Mutating a nanobody against a DUF7344 domain-containing protein from Halogeometricum

Target sequence: MAKIRPRLDLDDVCSALRSERRRRTVRLLANRSGATTRAELARTLAEEDPEGATSEAVELSLYHVHLPKLVDLNAVRHDADAGTVAITETGRRIHQYLDEADRTGCE

Starting nanobody, numbered sequentially along the chain: QVQLQESGGGLVQPGGSLRLSCAASGRTSSRYDMSWFRQAPGKEREFVAVASGSPGVTFYADSVQGRFTVSRDDAKNTVYLQMNSLKPEDTAVYYCAIIRVGNPNFRPAYWGQGTQVTVSA

Predicted structure:
């Protein structure tokens, strides 16, 4: 596989990252050296959820809303049956844009 | 053991509104998540909204957030989808689906037969 680095469309990245939950998901995964479980990711996200969502409710939203969007960007790998999630190299690049977008704004 | 029947589909102009209903019968439970999916011609079926078994907990696909509202009436075992500000890209067959609570596999266990929604001028 000669070219594994997909092109990043900044409009697509910014649109996908308007969700605070998706931004936090990318940050959490980028700070890890390997895969984590969807359940553990959901637990961590729920701990700081401003609306007090339960870990189970957060995992439901990850499964149906947030992880599919990040997979479409090739930002994460999600094995739905095993319940595992890992960031990709593209996801780590998107994480770098998050830091810049926070400083300059994503217009 | 659970049967789902959608209703309320139809033809509507862009900007219009439509309300879908889905009645569940058989061995139902207030703890299951009741959800809506849709399938446009030539596309894969996609998630639209879920009314979780946890009261007041709802989630939406990005494409419908702010325009669609999902709700449920557990006494009637019915889930609703209020669709406002409809666009031509909302044209699809809409399916009701049940997701069992506590199952690590969040894939729907039961599906309805679908109701057609067409948004065109």
């Amino acid at each position: 596989m000669a070219k594994i680095r997909p092109r990043l469309d900044l409009d697509d990245v910014c649109s996908a990252l308007r969700s605070e939950r998706r931004r936090r998901t990318v940050r959490l995964l980028a700070n890890r050296s390997g895969a984590t479980t969807r359940a553990e990711l959901a637990r961590t996200l729920a701990e700081e959820d401003p609306e007090g969502a339960t870990s189970e409710a957060v995992e439901l939203s990850l499964y149906h809303v947030h992880l599919p969007k990040l997979v479409d960007l090739n930002a994460v790998r999600h094995d739905a049956d095993a319940g595992t999630v890992a960031i990709t190299e593209t996801g780590r690049r998107i994480h770098q844009y998050l830091d810049e977008a926070d400083r300059t704004g994503c217009e | 053991q659970v049967q789902l029947q959608e209703s309320g589909g139809g033809l509507v102009q862009p900007g219009g509104s439509l309300r879908l209903s889905c009645a569940a019968s058989g061995r139902t439970s207030s703890r299951y998540d009741m959800s809506w999916f849709r399938q446009a011609p030539g596309k894969e079926r996609e998630f639209v909204a879920v009314a979780s078994g946890s009261p007041g907990v709802t989630f939406y696909a990005d494409s419908v957030q702010g325009r669609f509202t999902v709700s449920r009436d557990d006494a009637k075992n019915t889930v609703y989808l209020q669709m406002n500000s409809l666009k031509p890209e909302d044209t699809a067959v809409y399916y009701c689906a049940i997701i069992r609570v506590g199952n690590p596999n969040f894939r729907p266990a039961y599906w309805g037969q679908g109701t057609q929604v067409t948004v065109s001028a």

All structures and outcomes here are computed rather than measured, with each mutation judged by how a structure prediction model scores the interface.

Round 1 makes two mutations in the nanobody: D to S at position 33 in CDR1, and V to Y at position 57 in CDR2. D33 packs against the target's L60, while V57 only grazes its A57. The variant comes out far ahead in the prediction and becomes the parent sequence. S33 hardly reaches L60, but Y57 lies against the target's A53 and A57 and hydrogen bonds to the backbone of G52. The nanobody's R107 also gains contact with target Y63. Broader packing and the removal of a charge beside a leucine could both help, and neither mutation can take sole credit.

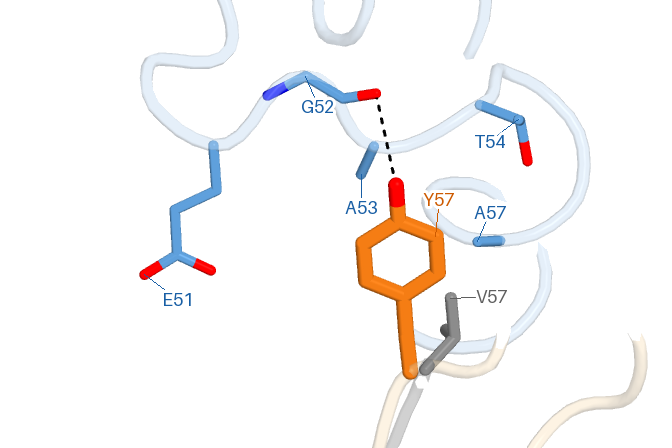
V to Y at position 57 by target E51, G52, A53, T54 and A57, with the old side chain gray, the new one orange and the target blue. The close-ups each come from a single predicted structure, whose polar contacts are dashed; a bond that most other predictions lack is treated as absent in the text.

Round 2 changes G to L at position 102 and R to S at position 107, both in CDR3. The backbone of G102 hydrogen bonds to the target's E56. R107 forms a salt bridge with target D81, and both packs against and hydrogen bonds to Y63. The pair is far inferior by the score and is discarded. The model no longer places the nanobody confidently. Leucine may crowd the loop, or serine may be too short to replace arginine.

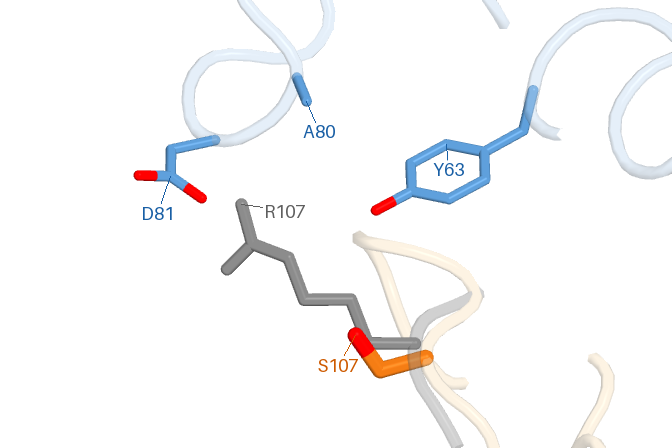
R to S at position 107, with target Y63, A80 and D81.

In round 3, the mutation is R to Y at position 100, a CDR3 residue with no lasting target contact. Predicted binding is much weaker, so the parent sequence stays. No reliable pose emerges, and the contacts do not explain why. R100 may help shape its loop.

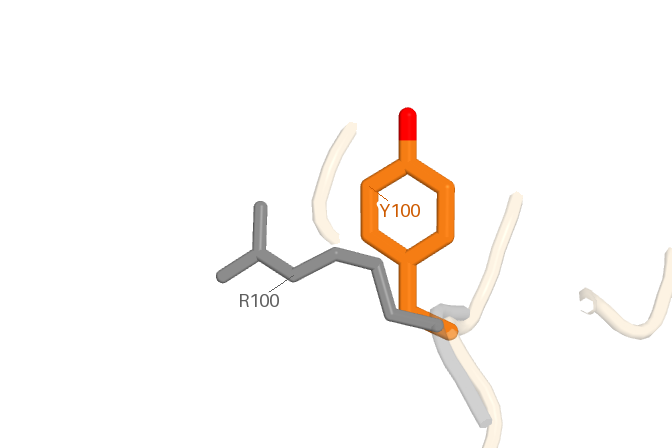
R to Y at position 100, with no target residue near enough to draw.

Round 4 tries R to P at position 107, replacing the side chain that engages the target's Y63 and D81. This falls far behind in the prediction and is dropped. P107 merely brushes target R38, and the pose shifts. The nanobody gains contacts with Y63 and H64 elsewhere, but its D62 loses salt bridges to target R22 and K69. Proline lacks arginine's reach and charge and restricts the backbone, any of which could unsettle CDR3.

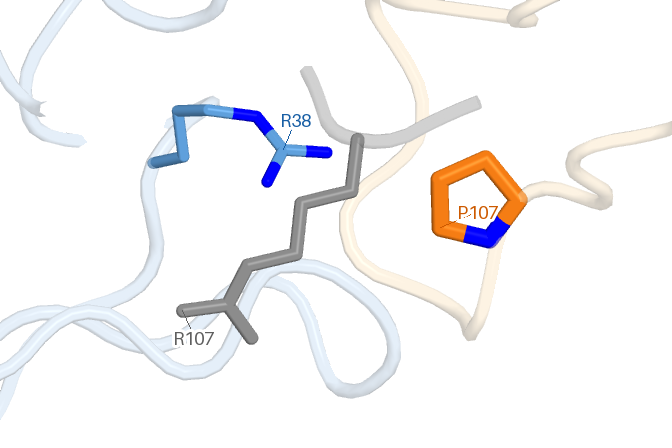
R to P at position 107 near target R38, with the old binder laid onto the new pose.

Round 5 changes P to S at position 104 in CDR3, where the backbone hydrogen bonds to the target's R38. The variant is predicted to bind more tightly and becomes the parent sequence. S104 touches R38 only lightly, and the nanobody loses the contacts of G102 with E56 and of R107 with Y63. These changes do not account for the gain, though serine may let the loop settle more comfortably.

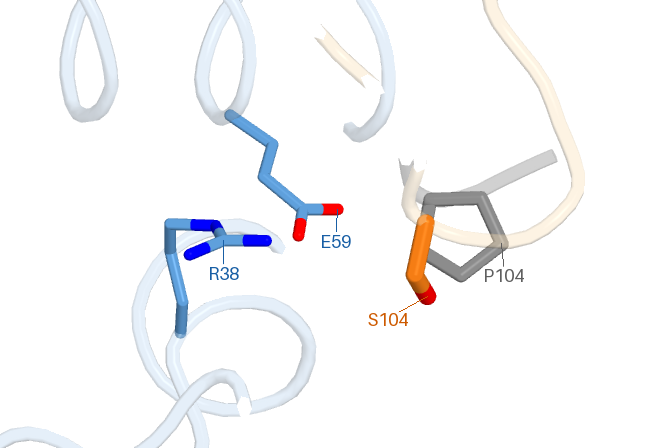
P to S at position 104, with target R38 and E59.

Round 6 changes G to R at position 56 in CDR2, which has no steady hold on the target. Arginine proves superior by the score and is carried forward. It makes no steady contact either, but the nanobody's F59 now packs against target L60. The effect is probably indirect, through loop shape or attraction to the acidic target. In this parent sequence, S104 also hydrogen bonds to target E59 and, through its backbone, to R38.

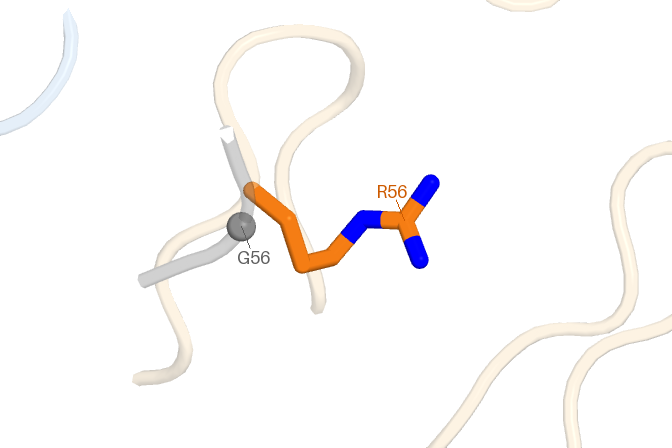
G to R at position 56, with no target residue within drawing range.

Round 7 tests P to S at position 108, a CDR3 residue that just skims the target's H64. The result is far inferior by the score, and proline is retained. The model finds no convincing placement. So light a contact hardly explains this, which suggests that the rigid proline braces the loop.

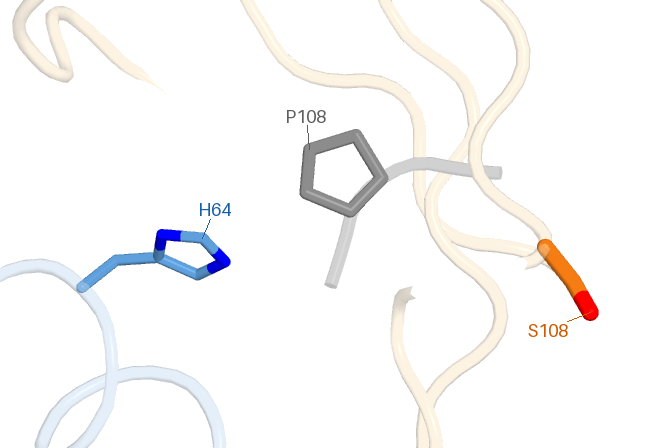
P to S at position 108 near target H64, with the variant laid onto the earlier design's pose.

Round 8 combines Y to V at position 57 with F to Y at position 106 in CDR3. Y57 contacts the target's G52, A53 and A57. F106 rests against target R38, E59, L60 and Y63, with a backbone hydrogen bond to H64. The combination is predicted to bind much more weakly and is rejected. V57 scarcely reaches the alanines. Y106 adds a hydrogen bond to E59 but stops packing against R38, and the nanobody's F59 loses L60. Reduced packing is a plausible cause, though either mutation could be responsible.

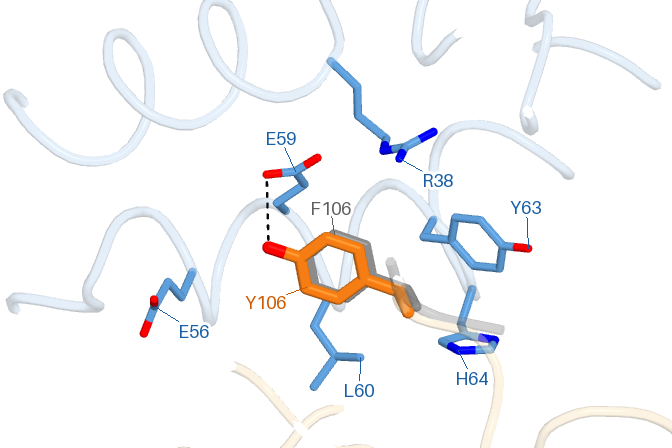
F to Y at position 106, with target R38, E56, E59, L60, Y63 and H64.

Round 9 changes S to L at position 52 and Y to E at position 57, both in CDR2. S52 lightly touches the target's L60, while Y57 covers A53 and A57 and bonds to G52. The variant lands far behind in the prediction and is set aside. L52 packs against A57, E57 keeps only A53, and the nanobody's F59 again loses L60. Leucine may crowd the site, and glutamate seems a poor match for alanines near the target's acidic E51.

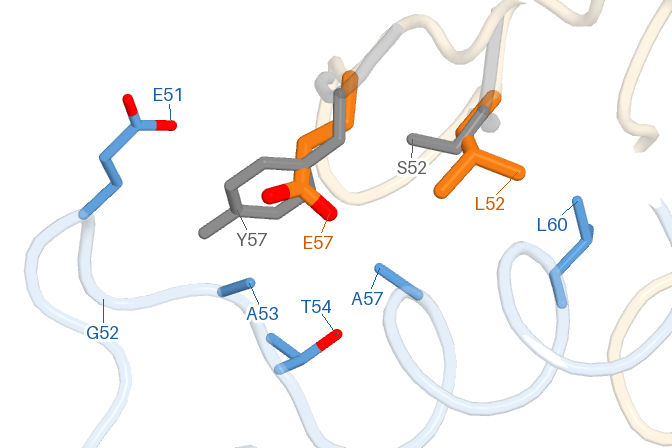
Y to E at position 57 and S to L at position 52, with target E51, G52, A53, T54, A57 and L60.

Round 10 makes a single mutation, F to K at position 106, replacing the ring that sits among target R38, E59, L60 and Y63. Lysine is far inferior by the score and is not kept. It forms salt bridges with the target's E56 and E59 but gives up packing against R38 and L60. The nanobody also loses the contacts of F59 with L60 and of S104 with E59. Charge pairing apparently cannot replace a well-fitted ring here.

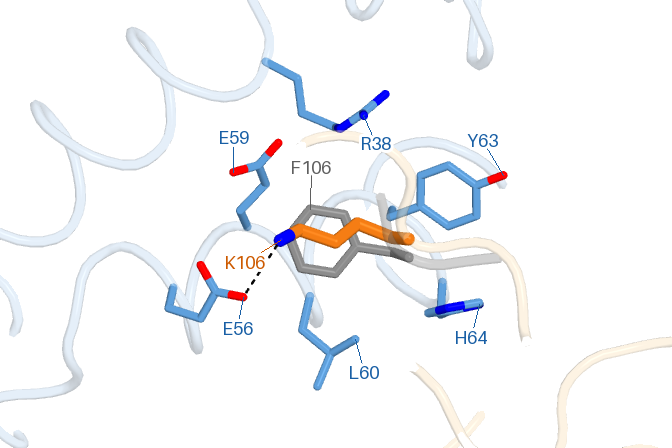
F to K at position 106, with target R38, E56, E59, L60, Y63 and H64.

Round 11 changes Y to F at position 57, removing the hydroxyl from the residue that bonds to target G52 and covers A53 and A57. The two designs are about level in the prediction, so tyrosine stays. F57 packs against the same residues without the hydrogen bond, suggesting that the ring matters more than the hydroxyl.

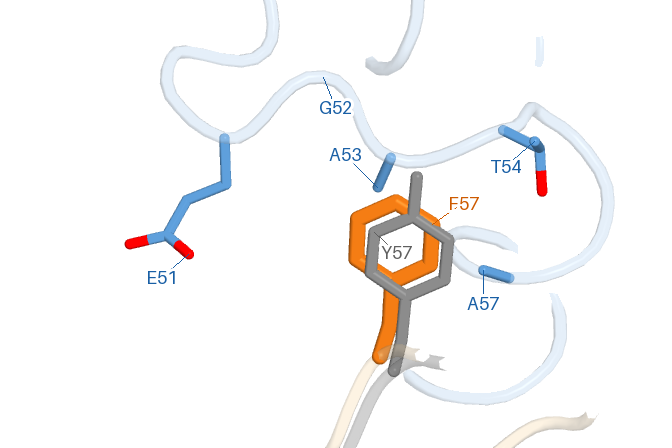
Y to F at position 57, with target E51, G52, A53, T54 and A57.

Round 12 tries S to F at position 52, where serine only grazes the target's L60. The model predicts weaker binding, and serine remains. F52 packs against target A57 and L60, but the nanobody's F59 loses L60 and its I99 loses H64. As with leucine, added bulk seems to gain local contact at the expense of packing elsewhere.

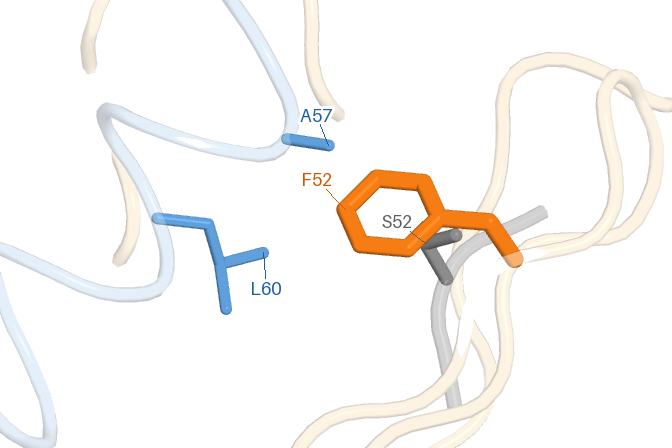
S to F at position 52, with target A57 and L60.

Round 13 pairs S to I at position 104 with F to D at position 106. S104 hydrogen bonds to the target's R38 and E59, and F106 packs against both, along with L60 and Y63. The pair comes out far behind in the prediction and is discarded. Its pose is uncertain. Isoleucine has no hydroxyl to offer E59, and aspartate would put a negative charge near that glutamate, so both may contribute.

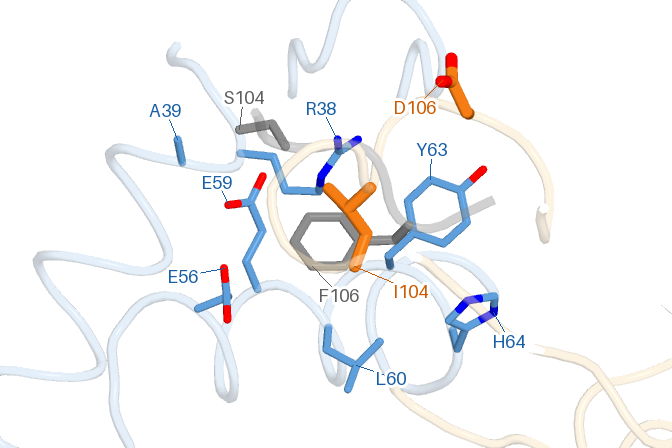
F to D at position 106 and S to I at position 104, with target R38, A39, E56, E59, L60, Y63 and H64 and the variant laid onto the earlier design's pose.

In round 14, the mutation is F to G at position 106, removing the side chain that contacts target R38, E59, L60 and Y63. Predicted binding weakens sharply, and the parent sequence stands. The model cannot settle on a pose, consistent with the ring acting as an anchor, although glycine may also loosen the loop.

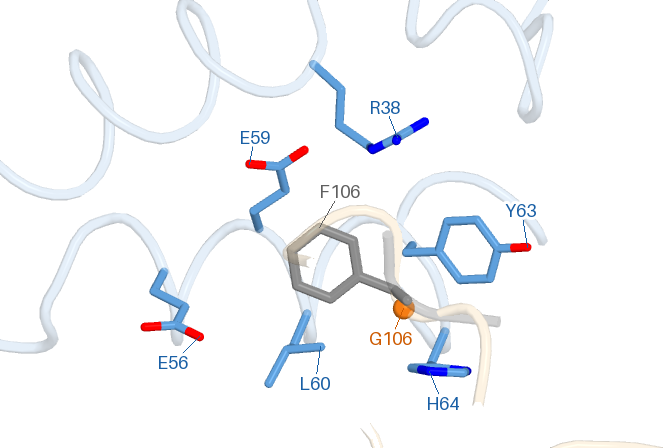
F to G at position 106, with target R38, E56, E59, L60, Y63 and H64.

Round 15 changes G to S at position 102, which by now only brushes the target's E56. The score is essentially unchanged, and glycine stays. S102 makes no steady contact, so this position seems to accept a small side chain without benefiting from it.

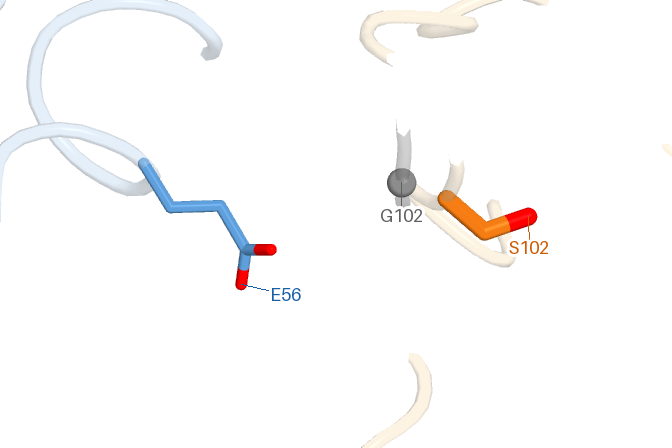
G to S at position 102, with target E56.

Round 16 changes R to K at position 107, where arginine forms a salt bridge with the target's D81. The variant roughly ties with the parent sequence in the prediction and is not adopted. K107 only lightly touches Y63 and D81. A long, positive side chain may therefore be enough, even without a steady salt bridge.

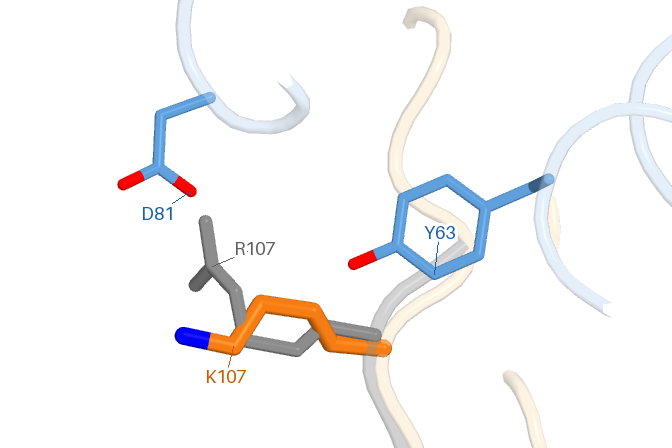
R to K at position 107, with target Y63 and D81.

The best design is the parent sequence from round 6, carrying S33, R56, Y57 and S104. It is predicted to bind much more tightly than the starting nanobody, with a confidently modelled interface.

Final sequence: QVQLQESGGGLVQPGGSLRLSCAASGRTSSRYSMSWFRQAPGKEREFVAVASGSPRYTFYADSVQGRFTVSRDDAKNTVYLQMNSLKPEDTAVYYCAIIRVGNSNFRPAYWGQGTQVTVSA

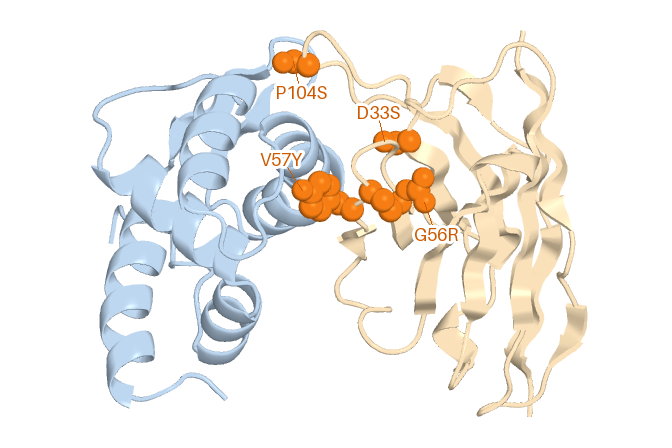
The whole final complex, with the target pale blue, the binder pale orange and the side chains that differ from the start as orange spheres.

The predictions favor a binder that packs against the target's helix from E56 to V65. On the nanobody, phenylalanine at 106 appears central, and an aromatic ring at 57, either tyrosine or phenylalanine, covers the target's A53 and A57. The nanobody's F37, F47, V50, F59 and I99 supply further hydrophobic packing around target L60 and H64, though they are not varied here. Its D62, also untested, pairs with target R22.

Around this core, the predictions favor small serines at nanobody positions 52 and 104, arginine at 56, and arginine or lysine at 107, near target D81. They also favor keeping R100 and P108 despite how little these touch the target. The changes to avoid are bulk at 52, proline at 107, and trading the ring at 106 for a charge or glycine. Variants with valine or glutamate at 57 also fare poorly, though always alongside another mutation.